# Substitutions in a nanobody against a bacterial flavin reductase family protein

Target, a bacterial flavin reductase family protein: MITVKDLQPHPLDQVHRLIEPGPVILVTTRHRGIPNVMTNGFNMMVRHDPPLIACTIGPWDHSYQTLVETGECVISVPTADMAATVVDIGNCSGADVDKFEEFDLTAVSAAEVQAPLVAECFANIECRVADSSLVAPYSLFLLEAVRAWTDPSEPQPQLFHHRGDGTFTLDGPTVELKDRMTKWQYLV

Starting nanobody, numbered sequentially along the chain: QVQLVESGGGLVQAGGSLRLSCAASGSIPSNSDMGWYRQAPGKQRELVAAISSDGDTNYADSVKGRFTISRDNAKNTVYLQMNSLKPGDTAVYYCNLDLGGAFMFRMYWGQGTQVTVSS

The two are predicted to dock like this:
Amino acid sequence: MITVKDLQPHPLDQVHRLIEPGPVILVTTRHRGIPNVMTNGFNMMVRHDPPLIACTIGPWDHSYQTLVETGECVISVPTADMAATVVDIGNCSGADVDKFEEFDLTAVSAAEVQAPLVAECFANIECRVADSSLVAPYSLFLLEAVRAWTDPSEPQPQLFHHRGDGTFTLDGPTVELKDRMTKWQYLV
Amino acid sequence: QVQLVESGGGLVQAGGSLRLSCAASGSIPSNSDMGWYRQAPGKQRELVAAISSDGDTNYADSVKGRFTISRDNAKNTVYLQMNSLKPGDTAVYYCNLDLGGAFMFRMYWGQGTQVTVSS
Repeated sequence: MITVKDLQPHPLDQVHRLIEPGPVILVTTRHRGIPNVMTNGFNMMVRHDPPLIACTIGPWDHSYQTLVETGECVISVPTADMAATVVDIGNCSGADVDKFEEFDLTAVSAAEVQAPLVAECFANIECRVADSSLVAPYSLFLLEAVRAWTDPSEPQPQLFHHRGDGTFTLDGPTVELKDRMTKWQYLV
Repeated sequence: QVQLVESGGGLVQAGGSLRLSCAASGSIPSNSDMGWYRQAPGKQRELVAAISSDGDTNYADSVKGRFTISRDNAKNTVYLQMNSLKPGDTAVYYCNLDLGGAFMFRMYWGQGTQVTVSS
């Protein structure tokens, strides 16, 4: 049903394209060889270079402590066919459950960080904590992407977006507006 | 509606101990997460300790080994045992209750209780 993707290198100067649409994401960590995965709906793209992503992760979440200690994670972008599984991951504590086994997810060794890639996700972004000064006051981690992977056989993956009330919007049609964007040809 | 009532603050000499309590009441979903934050003059409010509904704990580095968070689920009460207190621990301590998760980040706050550690 949910299947592994053909993950290939994705240019770092295009990481923003994976997050700017505002998708529900997963965040993986690894502490002393033990992987974990959590669902994250509170995230945003911050800048292109270096590629910075902001995520809020509550101190009650098992992944919070691991991220504080290791400074490393993977941001994985699931497609809409995974939406029910992603919600179920978000209901589950990693302290007592092997979430990769429980949800039939495939952990793949990352190239730059200890946290695993999720092979079933369209995109995987290896990250290091760039700034933790807002973690204690706001649970806000600033993450620098250091390596990224996507499946090129899915050039327009269908993502899903939480509306804040338990309903989710799927991606709709795209429109091309480049000709109206006066500075676009000078940006990546 | 959720109400949080804090107690246990006060003045203590360095090296001493205090125990903070916070009782939650109202319409509380089963076993919400709870925690303690503090705010010193001129600084942002910051996490001190958190405890999940199933008992997982997190501590700020500055308090590890000195502070212990615990909870009584039957009373919806969270505690912070503060040992080996230092002048740098002086702050207003706020209890919080979090109904958040992957898709929600809603926090409720108590009124705060002053902890003052004299040298």

All structures and binding outcomes here came from computation, not measurement.

## G35→I

Predicted affinity after G35→I turned out far lower than the starting design's. This CDR1 glycine had no stable contact with the target, and the mutant gave no reliable bound structure. A branched side chain may not have fitted there, but no contacts were available to confirm that.

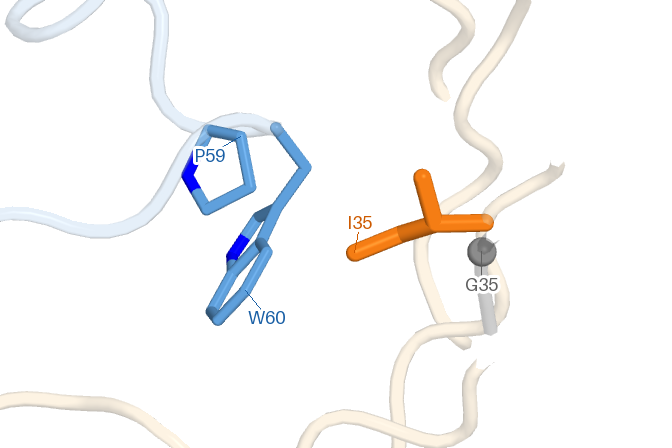
G35→I near target P59 and W60, with the old side chain gray, the new one orange and target residues blue. In every panel, a dashed line is a polar contact in that particular model; the description keeps to bonds found in a majority of the models.

## A102→G

The binder bearing A102→G was predicted to underperform the incumbent, still the starting design. In CDR3, the alanine had packed against target T39 and made a backbone hydrogen bond with target G41. Glycine kept the bond but lost the packing, while contacts elsewhere shifted both ways. The methyl group probably helped by filling space and limiting loop flexibility.

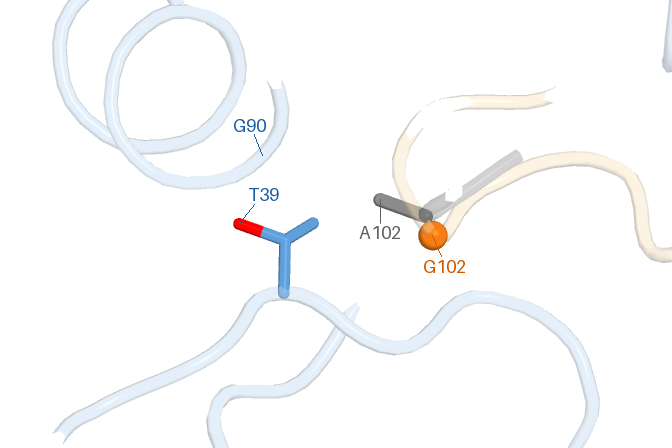
A102→G with target T39 and G90.

## M107→H

With M107→H, computed affinity worsened. Both side chains rested against target W60 from CDR3, so the contacts did not explain the drop. Flexible, nonpolar methionine may simply have suited the indole ring better.

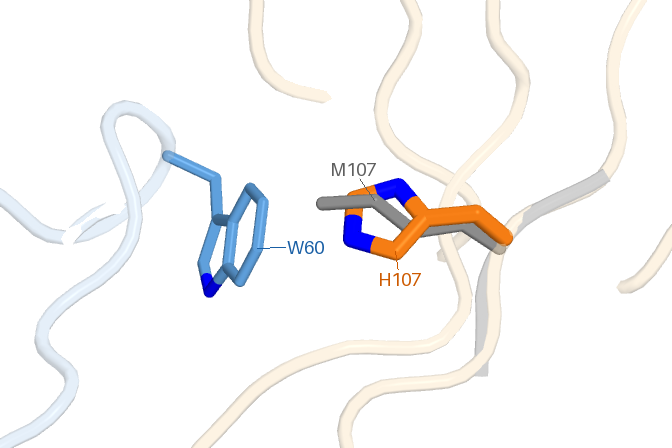
M107→H beside target W60.

## M34→R, N58→L and F105→T

Comparing M34→R, N58→L and F105→T with the incumbent, predicted binding favored the incumbent. Binder position 34 made no stable contact either way. In CDR2, leucine replaced the asparagine's hydrogen bond to the target P59 backbone with packing on target P59, Y64 and Q65. In CDR3, threonine gave up the phenylalanine's contacts with target F42, T56, I57 and G58. Either loss could have mattered.

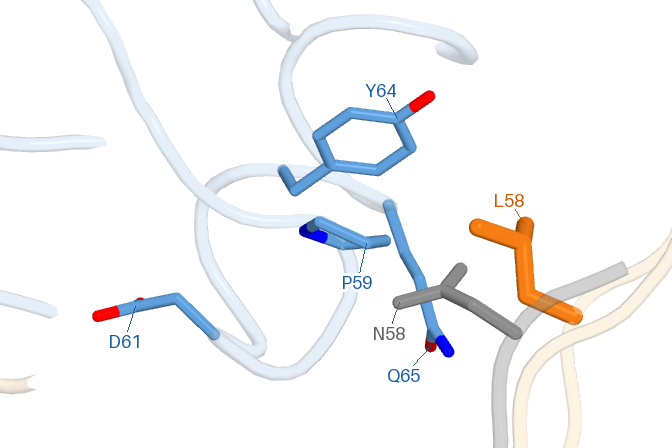
N58→L with target P59, D61, Y64 and Q65.

## N58→D

When N58→D was modeled, the complex was strongly destabilized, and no dependable pose emerged. Aspartate has nearly the shape of asparagine but cannot donate a side-chain hydrogen bond. It would presumably have faced the backbone carbonyl of target P59 with an unfavorable negative charge.

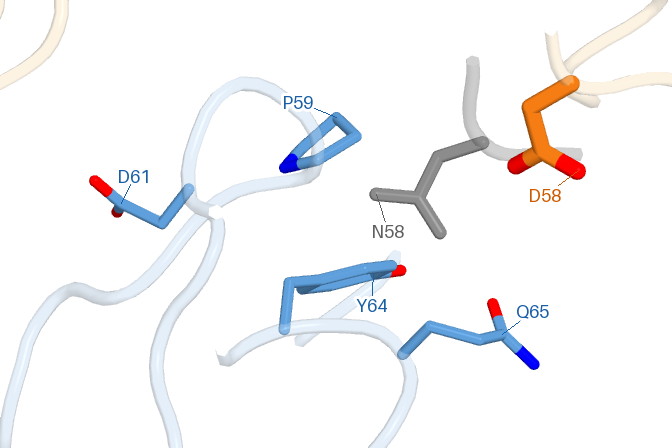
N58→D with target P59, D61, Y64 and Q65.

## N58→D, Y59→F and F103→V

Expected affinity following N58→D, Y59→F and F103→V was far lower, again without a credible pose. Binder Y59 had only grazed target Q65, whereas F103 in CDR3 had sat among target V24, T39, V87, H162 and F168. Since N58→D alone had caused a similar collapse, this mutant said little about the other two substitutions.

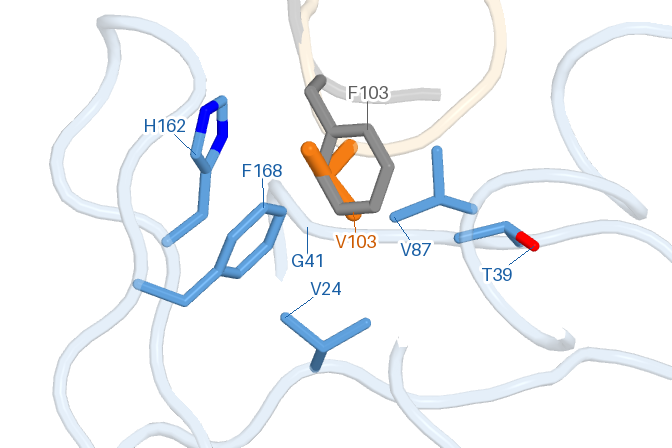
F103→V with target V24, T39, G41, V87, H162 and F168.

## I51→T, Y59→Q and F103→P

The mutant carrying I51→T, Y59→Q and F103→P fell far behind the incumbent in predicted binding. The two CDR2 positions hardly met the target before or after. Proline still touched target T39, H162 and F168 but no longer reached V24 or V87, and binder A102 lost its backbone bond to target G41. Despite some new contacts elsewhere, a smaller, backbone-constraining residue at 103 was a plausible culprit, though it was not isolated.

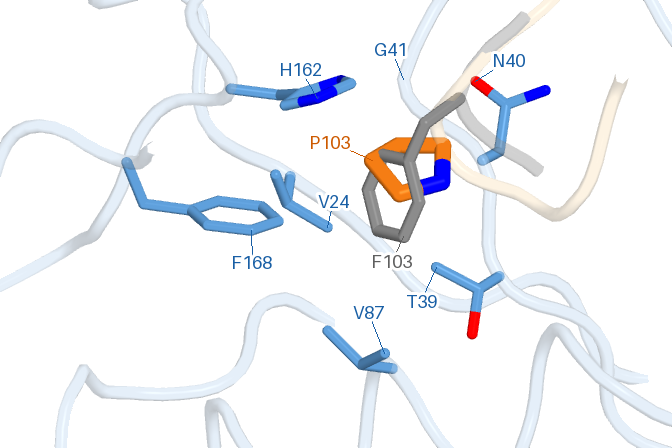
F103→P with target V24, T39, G41, V87, H162 and F168.

## A50→I, N58→L and M104→F

With A50→I, N58→L and M104→F, modeled affinity worsened sharply. Isoleucine packed on target P59 as alanine had, leucine traded the P59 hydrogen bond for contact with target Y64 and Q65, and binder position 104 lost its faint touch on target F42. Framework residues E46 and L47 also stopped packing on target A136. The added bulk may have disturbed the fit, but blame could not be divided.

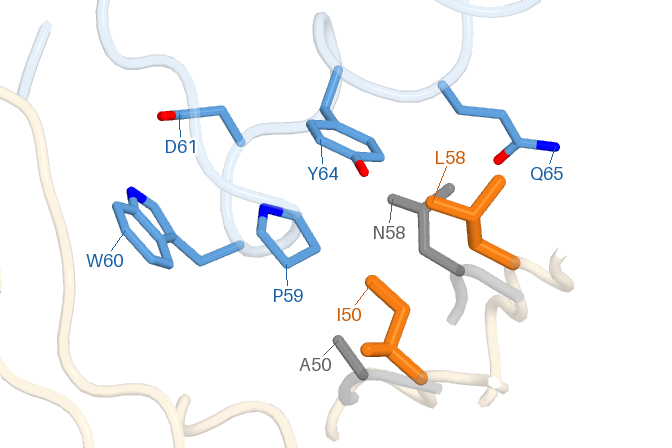
N58→L and A50→I with target P59, W60, Y64 and Q65.

## D33→G, S52→L and F103→S

Between the D33→G, S52→L and F103→S mutant and the incumbent, the predicted advantage went to the incumbent. Glycine in CDR1 gave up most of the contact with target W60, while leucine in CDR2 gained packing on target W60, D61 and H62. Serine lost all of the phenylalanine's stable contacts, and the binder's backbone bond to target G41 disappeared. The CDR2 gains apparently could not cover those losses.

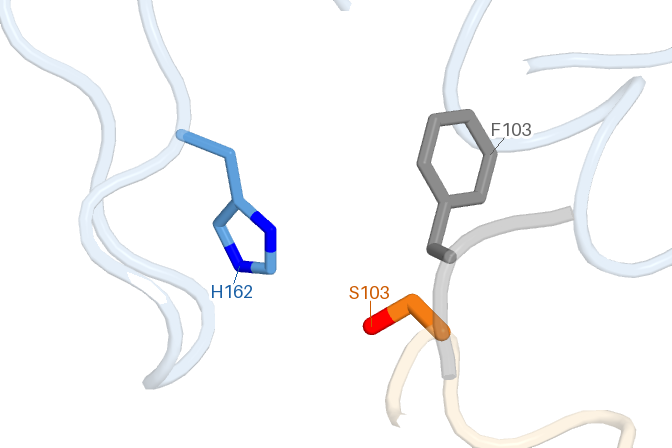
F103→S near target H162, with the old binder superimposed on the new pose.

## S52→Y

Modeling S52→Y destabilized the complex severely and left no trustworthy pose. This CDR2 serine had only brushed target W60. Leucine had found room there in the previous mutant, so the larger, rigid ring may have been too much, although that mutant's other substitutions clouded the comparison.

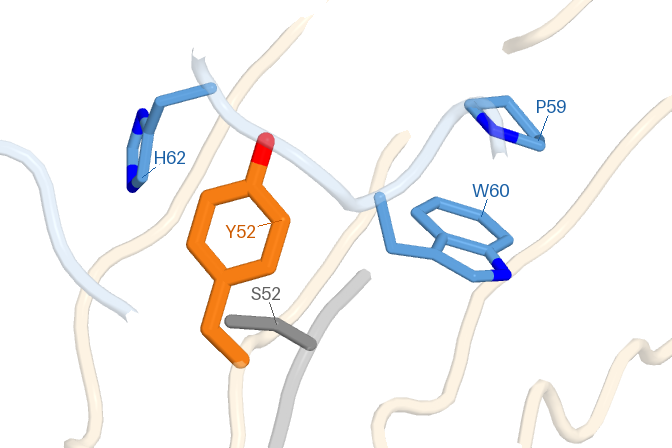
S52→Y with target P59, W60 and H62.

## D56→Y

Predicted affinity after D56→Y turned out higher. The CDR2 aspartate had scarcely reached target A95, whereas tyrosine packed against target W60 and H62. Pairing an aromatic ring with those two probably outweighed the loss of packing between binder Q44 and target Y138. This mutant became the incumbent.

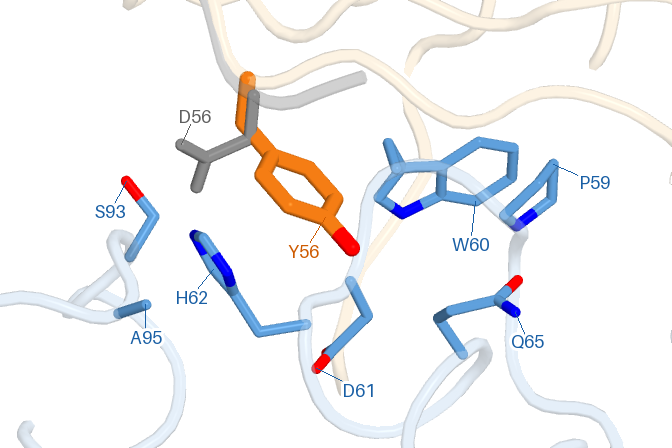
D56→Y with target W60, H62, A95 and their neighbors.

## N58→V, F103→Y and F105→Y

The binder bearing N58→V, F103→Y and F105→Y was computed to bind far more weakly than the new incumbent. Valine packed on target P59 and Y64 without the hydrogen bond. Binder Y103 touched target T39, G90 and H162 but lost V24, V87 and F168, perhaps because its hydroxyl suited that greasy pocket poorly. The backbone bond to target G41 went too. Binder Y105 gained hydrogen bonds to the backbone of target T56 and G58, which did not rescue the combination.

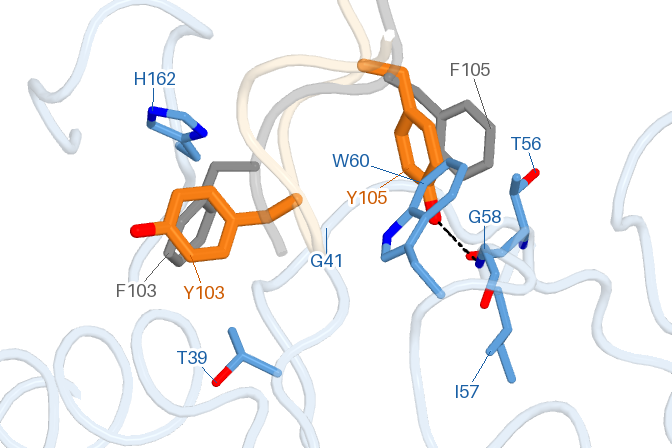
F103→Y and F105→Y with target T39, G41, T56, G58, W60 and H162.

## M34→R

With M34→R alone, expected affinity stayed about the same. Neither side chain at this CDR1 position held a contact with the target, and a new hydrogen bond from binder D54 to the target G94 backbone brought no clear benefit. The incumbent stayed.

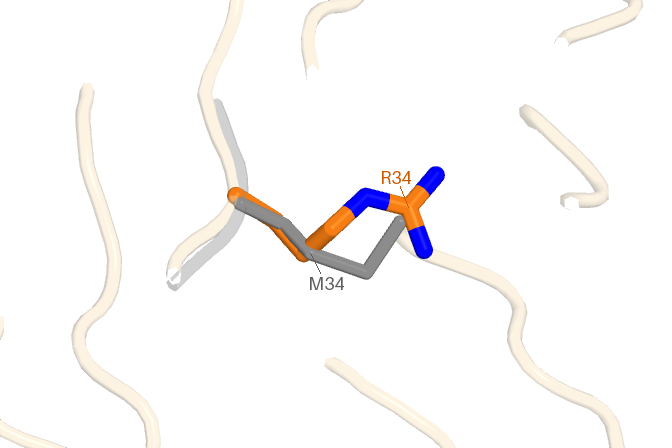
M34→R, with no target residue near enough to draw.

## N58→R

Setting N58→R against the incumbent, predicted binding favored the incumbent by a wide margin. Arginine touched target P59 but lost the asparagine's hydrogen bond and its packing on target Y64. The pose shifted, costing framework residues Q44, E46 and L47 their packing on target P137, A136 and P59, respectively. Arginine can donate hydrogen bonds, so the site seemed to need a donor of the right length.

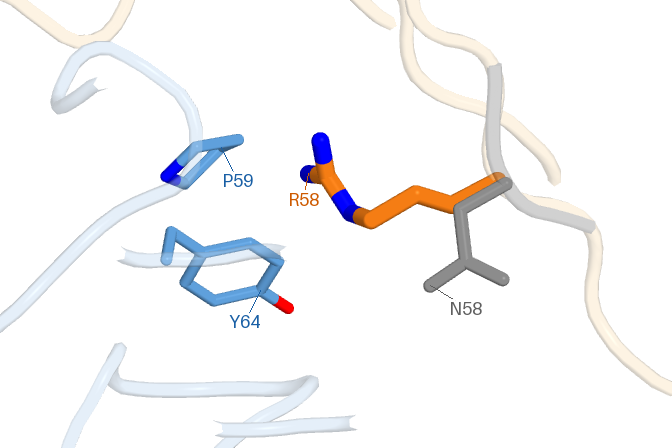
N58→R with target P59 and Y64, the old binder overlaid on the new pose.

## M34→R, G100→S and F105→R

When M34→R, G100→S and F105→R were modeled together, the complex was stabilized. Binder R34 again had no stable contact. In CDR3, serine packed on target W60, which glycine had only skimmed. Binder R105 gave up much of the phenylalanine's packing but kept target F42 and hydrogen-bonded to both the backbone and side chain of target T56. Arginine suits such a mixed surface, having a nonpolar stem and a polar tip.

Because M34→R alone had been neutral, the gain probably came from CDR3, though those two substitutions could not be separated. All three were carried forward.

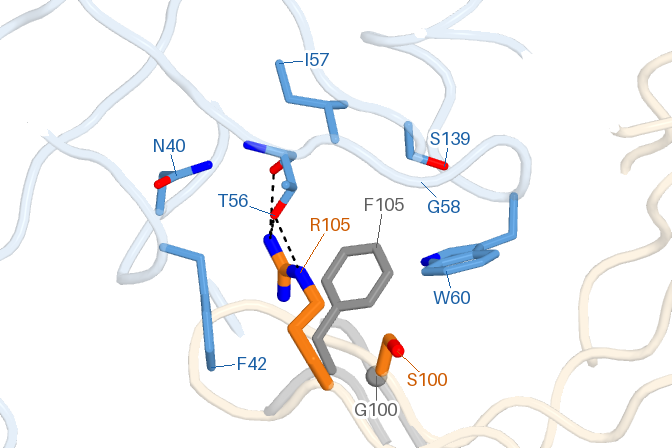
F105→R and G100→S with target F42, T56, I57, G58 and W60.

## D98→A

Computed affinity following D98→A was higher still. Both residues packed against target W60 from CDR3, so the contacts offered no explanation. Alanine may have avoided the cost of partly burying a charge beside the indole. This mutant took over as the incumbent.

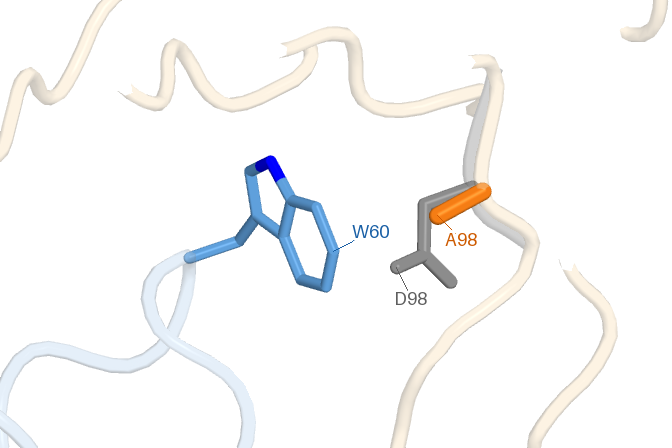
D98→A beside target W60.

## I51→F

The binder bearing I51→F was predicted to perform like the incumbent. Either side chain at this CDR2 position made only glancing contact with target W60. Neighboring binder S52 gained packing on that residue without a clear payoff, and the substitution was not kept.

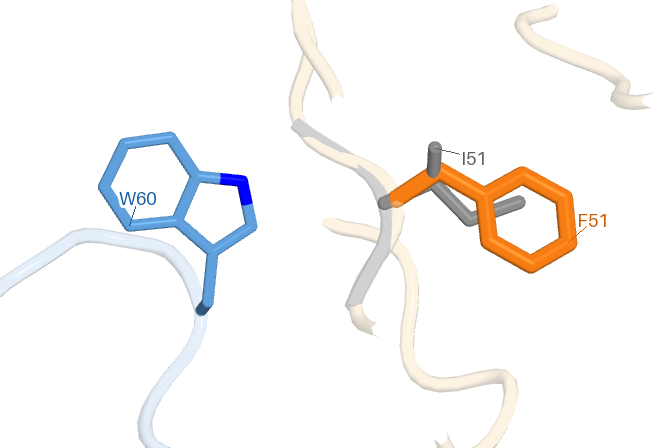
I51→F near target W60.

## F103→V

With F103→V alone, predicted affinity worsened. Valine retained contact with target V24, T39, H162 and F168 but lost G41 and V87. Binder A102 stopped packing on target T39 and formed new backbone hydrogen bonds to target G90 and N91, while contacts around target W60 were reshuffled. Being hydrophobic was apparently not enough without the ring's size and shape.

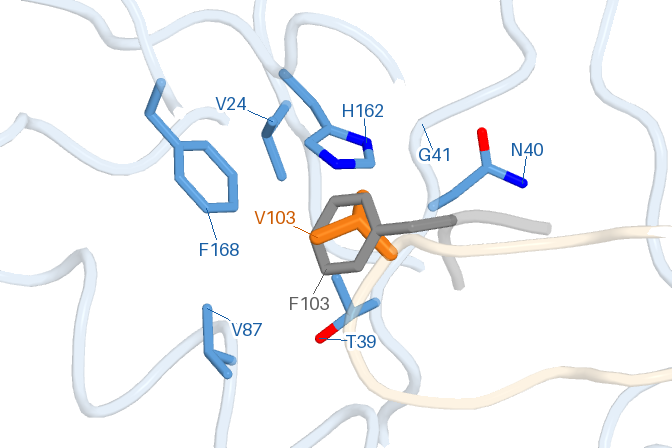
F103→V with target V24, T39, G41, V87, H162 and F168.

## The best design and what this target wants

The best design carried M34→R, D56→Y, D98→A, G100→S and F105→R. It was predicted to bind far better than the start, with a confidently modeled interface.

Final sequence: QVQLVESGGGLVQAGGSLRLSCAASGSIPSNSDRGWYRQAPGKQRELVAAISSDGYTNYADSVKGRFTISRDNAKNTVYLQMNSLKPGDTAVYYCNLALSGAFMRRMYWGQGTQVTVSS

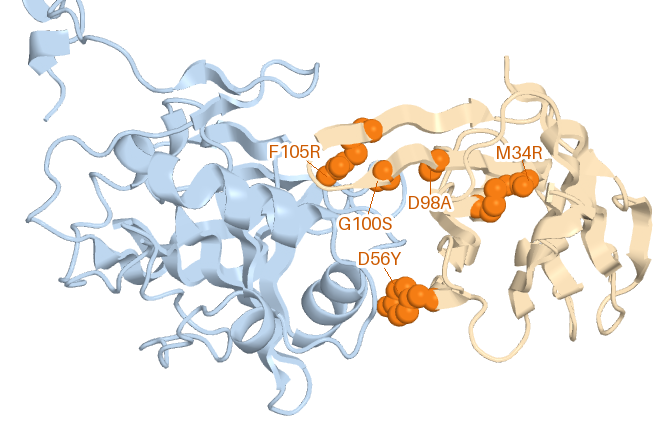
The final complex, with the target pale blue, the binder pale orange and side chains that differ from the start as orange spheres.

The predictions favored phenylalanine at binder position 103, filling the pocket around target V24, T39, V87, H162 and F168, with A102 beside it packing on target T39 and bonding to the G41 backbone. They also favored N58, a short, neutral donor for the target P59 backbone. Every mutant that replaced one of these three fared worse, though many carried other substitutions.

Target W60 was the other hub, contacted by binder D33, the R34 backbone, A50, Y56, A98, S100 and M107. The modeled preference there was for an aromatic ring at 56 that also reached target H62, alanine over aspartate at 98, and methionine over histidine at 107. Binder R105, hydrogen-bonded to target T56, was favored in combination with S100. Framework residues Q44, E46 and L47 lay along target A136 to Y138 but were never varied.

The predictions argued against isoleucine at binder position 35, tyrosine at 52, either charge at 58, glycine at 102, and anything that left the pocket around 103 underfilled.